Researcher: The target is a Bacteroidota protein containing a CHC2-type zinc finger domain. Its site spans strands and neighbouring loops.

Target: MPENLNLVEIASKHVLLQQSRKALKARCPFHKDDTTSLMITPQNNFFKCFGCGAEGGPIEFLMRIENKSRTEIVNGLAKQGFPL

Starting minibinder: MDPEALRLILRLKREIRELAKEIEDERSQARVAAEVIRMFDETMRLYKEAERKRDFRKARGYRRMLRIFNRLMNAYYDDPPKETVRKMFEILN

Structure prediction before any mutation:
Amino acid sequence: MPENLNLVEIASKHVLLQQSRKALKARCPFHKDDTTSLMITPQNNFFKCFGCGAEGGPIEFLMRIENKSRTEIVNGLAKQGFPL
Amino acid sequence: MDPEALRLILRLKREIRELAKEIEDERSQARVAAEVIRMFDETMRLYKEAERKRDFRKARGYRRMLRIFNRLMNAYYDDPPKETVRKMFEILN
């Protein structure tokens, strides 16, 4: 997993992040979410949705938001110059 | 109520009650939150399995539990320790 990817930066381009006391929160983009079920812990570079169970790091977020395989995401990042 | 769902809720109530008796600190609440996460993950697995088997009665019960866990985790992330414990008891009752 590329260590230079920042989940907060990536997610902020797709969802409106709200600061909470212990995390960043958003309406989940991966299911019909009527609340703010998506939690991002910046210190762990990790997200988890308590509505649908989606979770992971930046690669997993990109896979879901772009509807692409891990290979497709990694190949796309390589073309953009991100270290693999 | 589905017997597995009831067992998980009763276990969670016991754990929250035990941790809340003497300590309302962030470390104790992080342990409760970790347990809620573990129960969420197990319940999500059971929910998906019930849907695959077209057992919609079980799936509905597990989804209710997932909503409870969602509310507990929101309280944990949003609130200071004392308020978190109070809200968790309200959610579970």

Modeller: None of these binders has been made or tested; structures and outcomes alike are computed. Binder helix 2 lays I37, F40 and M44 against the target's K48–G53 stretch. Helix 3 and the following loop reach from target F50 to S20–K25.

Researcher: What is the net effect of the binder replacements M44->S/N70->D/Y76->M?

Modeller: A predicted loss in binding. Serine gives up packing on target C52, aspartate loses the hydrogen bond to target F50's backbone, and methionine only grazes target K22. Binder E26 gains a salt bridge to K22, apparently too little compensation.

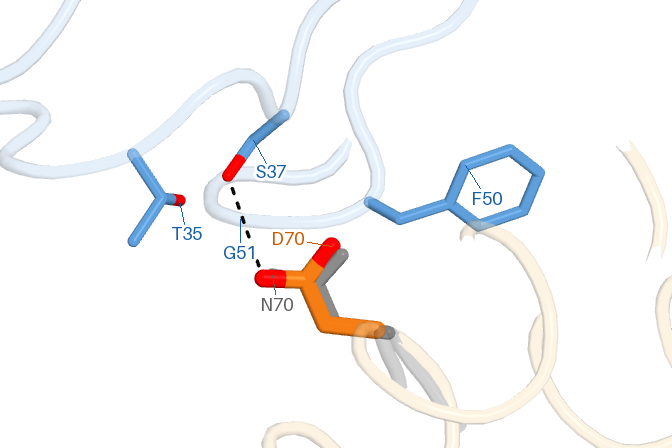
N70->D near target S37 and F50, with the old side chain gray, the new orange and target residues blue. These views use one predicted model apiece and draw its polar contacts as dashes; some don't hold up in repeat predictions, and the text doesn't count them.

Researcher: Does D41->E weaken or strengthen the association?

Modeller: It weakens it greatly in the prediction. Both acids bridge to target K48 and sit near the like charge of target E55, but binder E26 loses its bridge to target R21. The longer side chain may shift the docking, though the contacts hardly explain so large a drop.

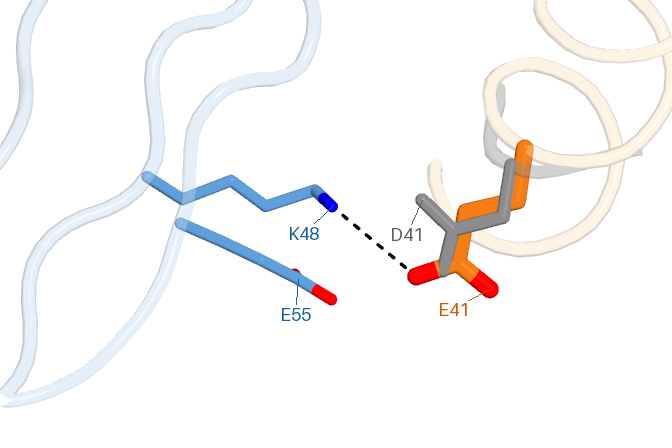
D41->E beside target K48 and E55.

Researcher: Should M44->F/Y76->F/P80->M go into affinity maturation?

Modeller: No; predicted binding falls sharply, with no reliable placement of the binder. The original residues rested on target C52, K22 and R21, respectively. A rigid ring may fit poorly where methionine bends against C52.

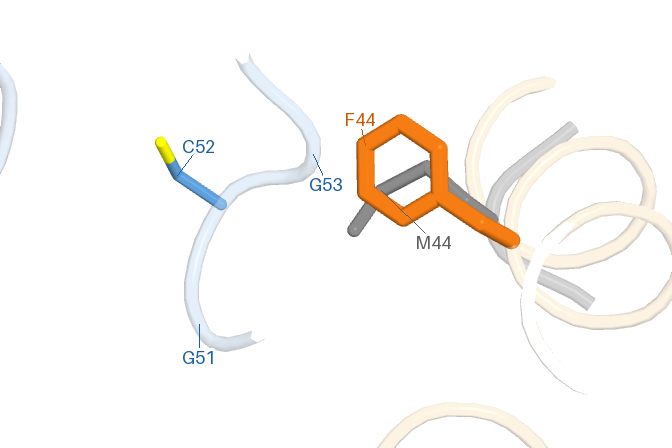
M44->F overlaid on the earlier pose, near target G51, C52 and G53.

Researcher: What does F40->Y/N70->D/D79->P do overall?

Modeller: It brings a large predicted loss and an uncertain pose. Tyrosine adds a hydroxyl where F40 packed on target K48, F50 and G53. Aspartate cannot donate hydrogen bonds as asparagine does, and proline constrains the loop that met target K22. Any could contribute.

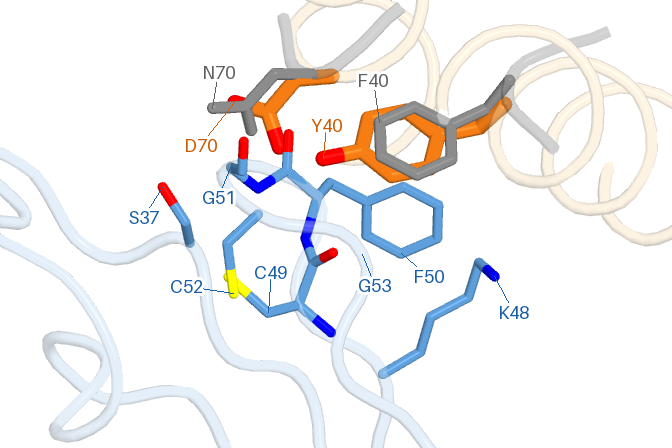
F40->Y/N70->D overlaid on the earlier pose, near target S37 and K48–G53.

Researcher: Is the association weaker or stronger with N74->H/Y77->F/P80->E?

Modeller: Stronger, as modelled, making this the running best. Position 74 in helix 3 trades a hydrogen bond to target K25 for bonds to target T36 and packing on M39, which suits a polar ring. F77 keeps the backbone bonds to target S20–K22 and adds packing on F50. E80 lies against target R21, as proline did. This design cannot apportion the credit.

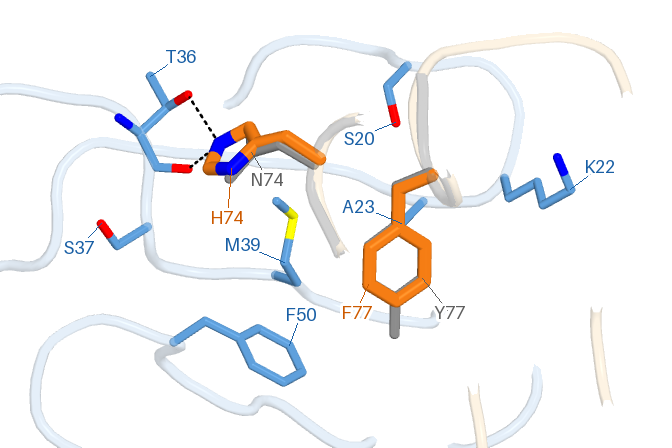
Y77->F/N74->H among target K22, T36, M39 and F50.

Researcher: Is E26->L/M44->V/N70->L worth taking forward?

Modeller: No; binding is expected to suffer badly, and no convincing pose emerges. E26 only brushed target R21. However, valine shortens the reach toward target C52, and leucine cannot keep N70's hydrogen bond to target S37.

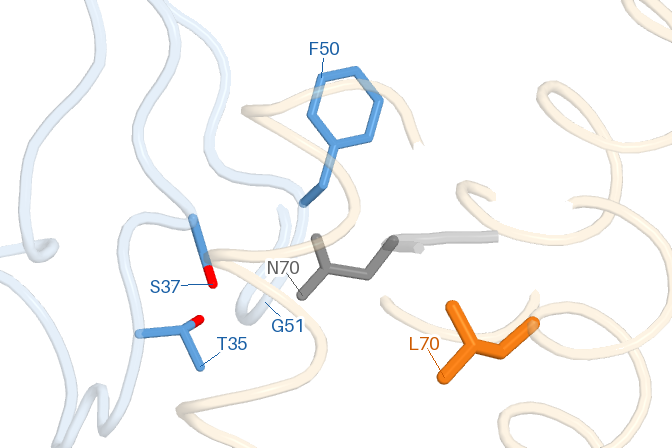
N70->L overlaid on the earlier pose, near target S37 and F50.

Researcher: What is the net effect of F40->L/M73->P/Y76->W?

Modeller: A large computed loss, with the docking unresolved. Binder F40 and M73 both packed on target F50. Leucine offers less surface, proline probably disrupts helix 3, and tryptophan adds bulk beside target K22.

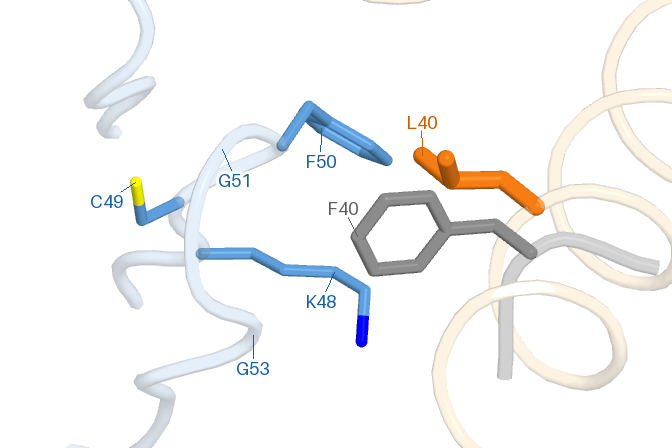
F40->L overlaid on the earlier pose, near target K48, F50 and G53.

Researcher: Does H74->L/F77->Y/D79->Y loosen or tighten the association?

Modeller: The prediction is that it loosens it. Leucine still packs on target M39 but forfeits the hydrogen bonds to T36, a plausible cause. Positions 77 and 79 keep their contacts.

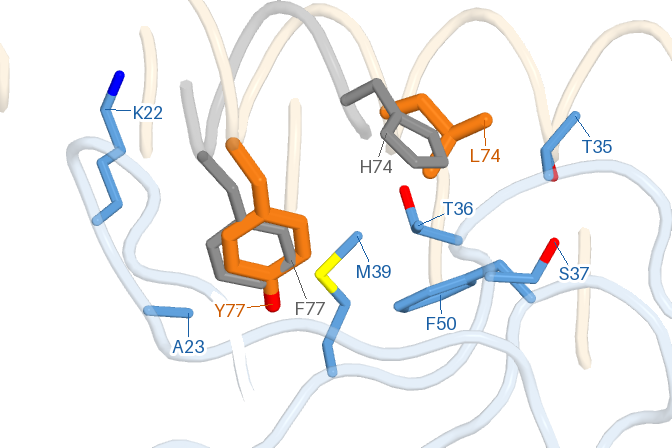
F77->Y/H74->L near target K22, T36, M39 and F50.

Researcher: Should F77->Y alone go into maturation?

Modeller: It is optional; predicted binding is about the same, and the running best keeps F77. Tyrosine loses the packing on target F50 here but retains the backbone bonds and packing on target K22, A23 and M39. The previous loss therefore probably came from position 74 or 79.

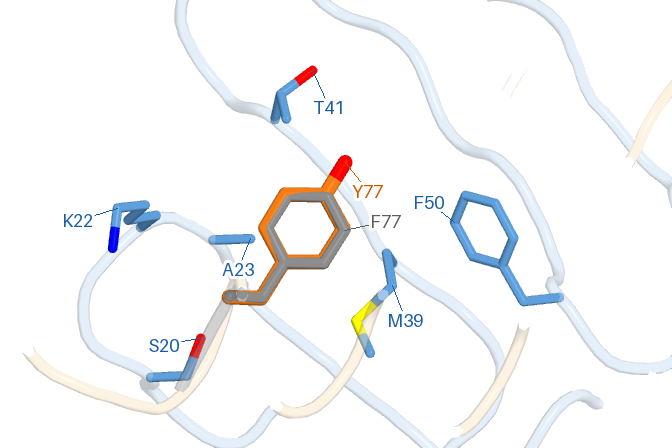
F77->Y beside target K22, A23, M39 and F50.

Researcher: Where does K48->I/Y76->R/F77->Y leave binding?

Modeller: Much weaker in the prediction, without a dependable pose. The binder's own K48, in helix 2, scarcely reached target C52. Arginine at 76 replaces a ring packed on target K22 with a like charge, so repulsion is possible, although the isoleucine could also matter.

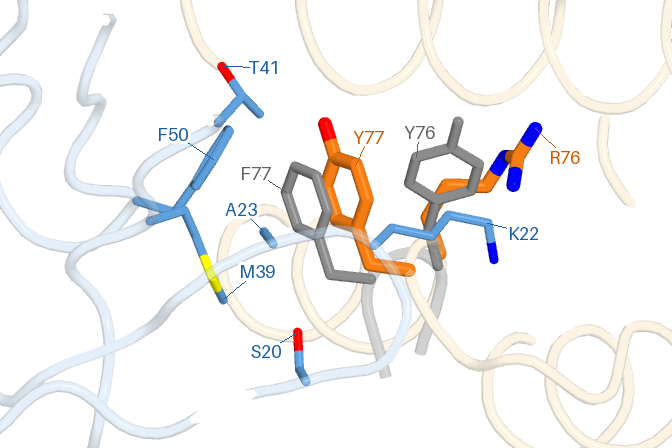
F77->Y/Y76->R overlaid on the earlier pose, near target K22, M39 and F50.

Researcher: Does M44->F/D78->S/E80->L weaken or strengthen the association?

Modeller: It is predicted to weaken it severely, leaving the binder's position uncertain. Serine cannot maintain D78's salt bridge to target K25, leucine removes an acid beside target R21, and phenylalanine again displaces the methionine on target C52.

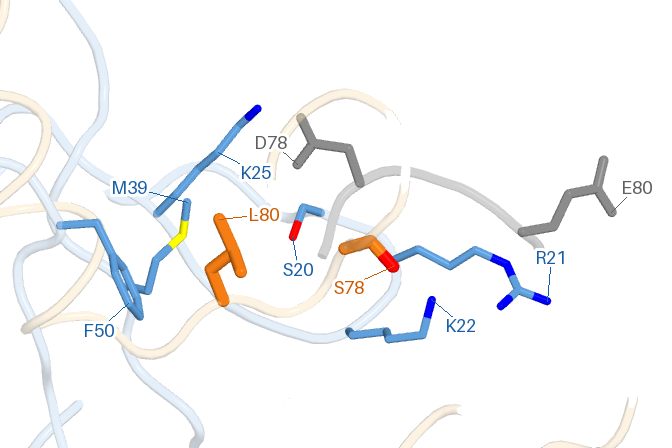
D78->S/E80->L overlaid on the earlier pose, near target R21 and K25.

Researcher: Does H74->Y belong in the maturation round?

Modeller: No; it seems to undermine predicted binding heavily. Tyrosine hydrogen-bonds to target T35 and the backbone of T36 and S37, and packs on T36 and M39. It loses histidine's bond to the T36 side chain and may be too bulky, but the contacts alone do not explain the drop.

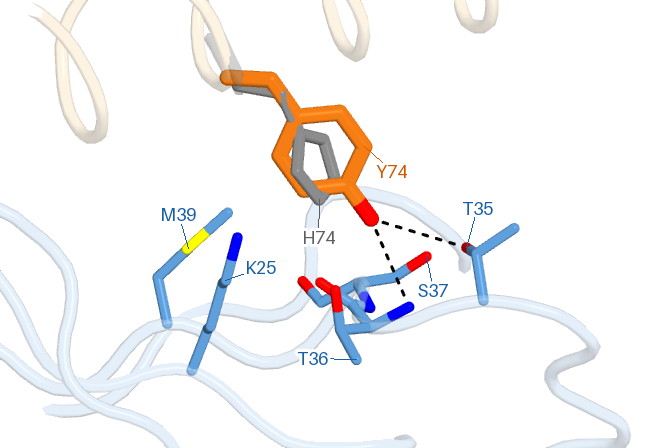
H74->Y near target T35, T36, S37 and M39.

Researcher: What is the net effect of Q29->E?

Modeller: A predicted gain, and this becomes the running best. Glutamine in helix 2 had no lasting target contact, whereas glutamate forms a salt bridge with target K22. A similarly sized side chain now complements that loop's positive charge, which probably explains the improvement.

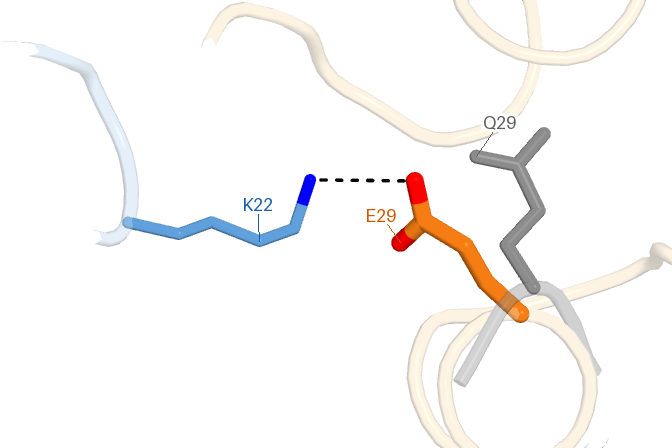
Q29->E beside target K22.

Researcher: Does A30->E/F77->Y/E80->G weaken or strengthen the association?

Modeller: It weakens it, by prediction. Position 30 stays clear of the target and 77 keeps its contacts, but glycine gives up most of the packing on target R21 and may loosen the binder's loop. The backbone bonds of binder Y76 and D79 move from target K22 to R21, and E29 gains a bridge to R21.

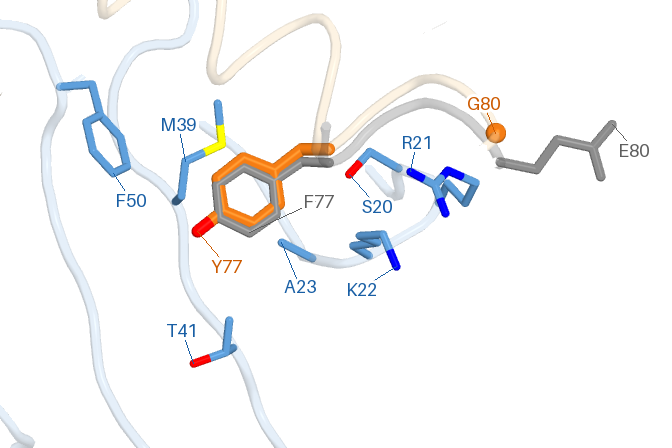
F77->Y/E80->G near target R21, K22 and M39.

Researcher: Should R27->E/F77->Y/V85->A go forward?

Modeller: Yes; it seems to boost modelled binding and becomes the running best. Neither position 27 in helix 2 nor 85 in helix 4 holds a target contact, before or after. Position 77 keeps its partners, and binder M44 adds packing on target G53. The cause is unclear, though a more negative binder may suit the target's basic loop.

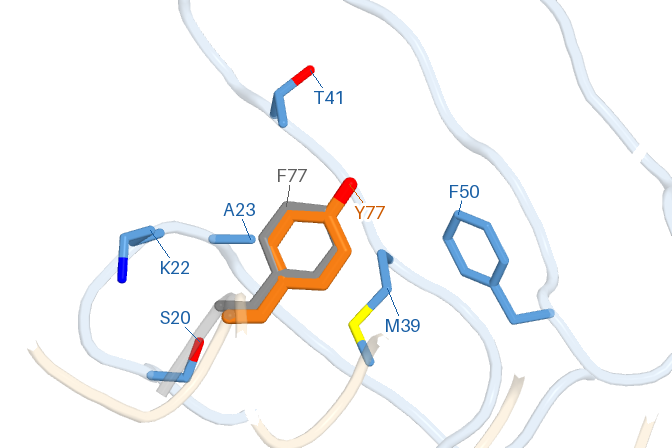
F77->Y near target K22, A23, M39 and F50.

Researcher: What comes of E29->D/L66->F/Y76->F?

Modeller: A net loss in predicted binding. D29 still bridges to target K22, F76 stops packing on it, and position 66 in helix 3 still only skims target F50. Binder E26 gains a bridge to K22, and H74 moves toward target K25, losing its bond to the T36 side chain. Binder N70 loses its bond to F50's backbone and M44 its packing on G53, suggesting a shifted interface.

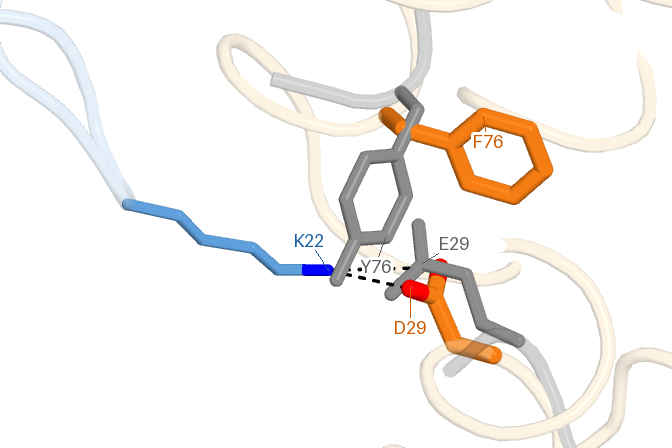
Y76->F/E29->D beside target K22.

Researcher: Does E18->R/A30->E/R71->K weaken or strengthen the association?

Modeller: Neither, as far as the prediction shows, so the running best stands. These positions, in helices 1, 2 and 3, make no sustained target contact before or after.

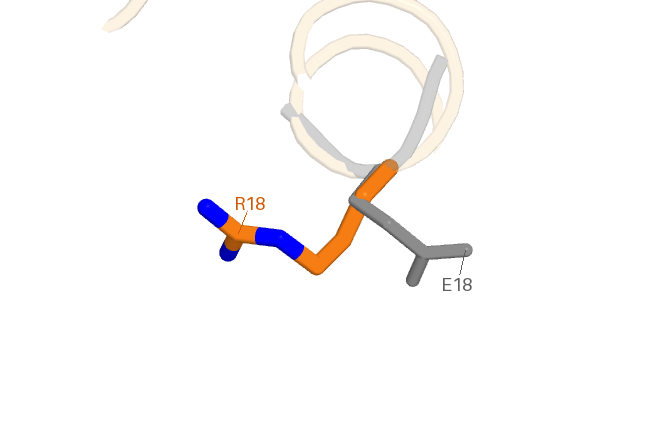
E18->R, with no target residue close enough to draw.

Researcher: Which design is best overall?

Modeller: The one carrying R27->E/Q29->E/N74->H/P80->E/V85->A, with tyrosine restored at 77. Its predicted binding is far better than the start's, and its interface is confidently modelled.

Final binder: MDPEALRLILRLKREIRELAKEIEDEESEARVAAEVIRMFDETMRLYKEAERKRDFRKARGYRRMLRIFNRLMHAYYDDEPKETARKMFEILN

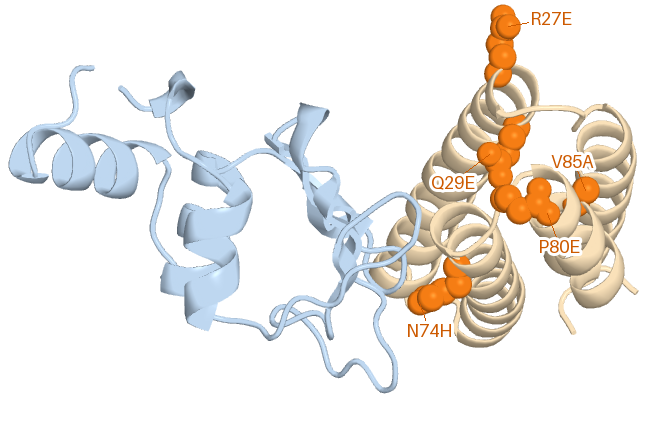
The final complex, target pale blue and binder pale orange, with side chains that differ from the start as orange spheres.

Researcher: What does this target want from a binder?

Modeller: The predictions favor hydrophobic I37, F40, M44 and M73 around target F50 and its neighbours. Binder N70 and H74 supply hydrogen bonds to target S37 and T36. Y76 packs on target K22, and either tyrosine or phenylalanine suits position 77, whose backbone pairs with that loop. Acids complement the basic residues: binder E29 at target K22, D41 at K48, D78 at K25 and E80 against R21.

They disfavor glutamate at binder position 41 and tyrosine at 74, each costly alone. Designs replacing F40, M44, N70 or Y76 also fared worse, as did those introducing proline, but those replacements always came in combination, so their individual costs remain uncertain.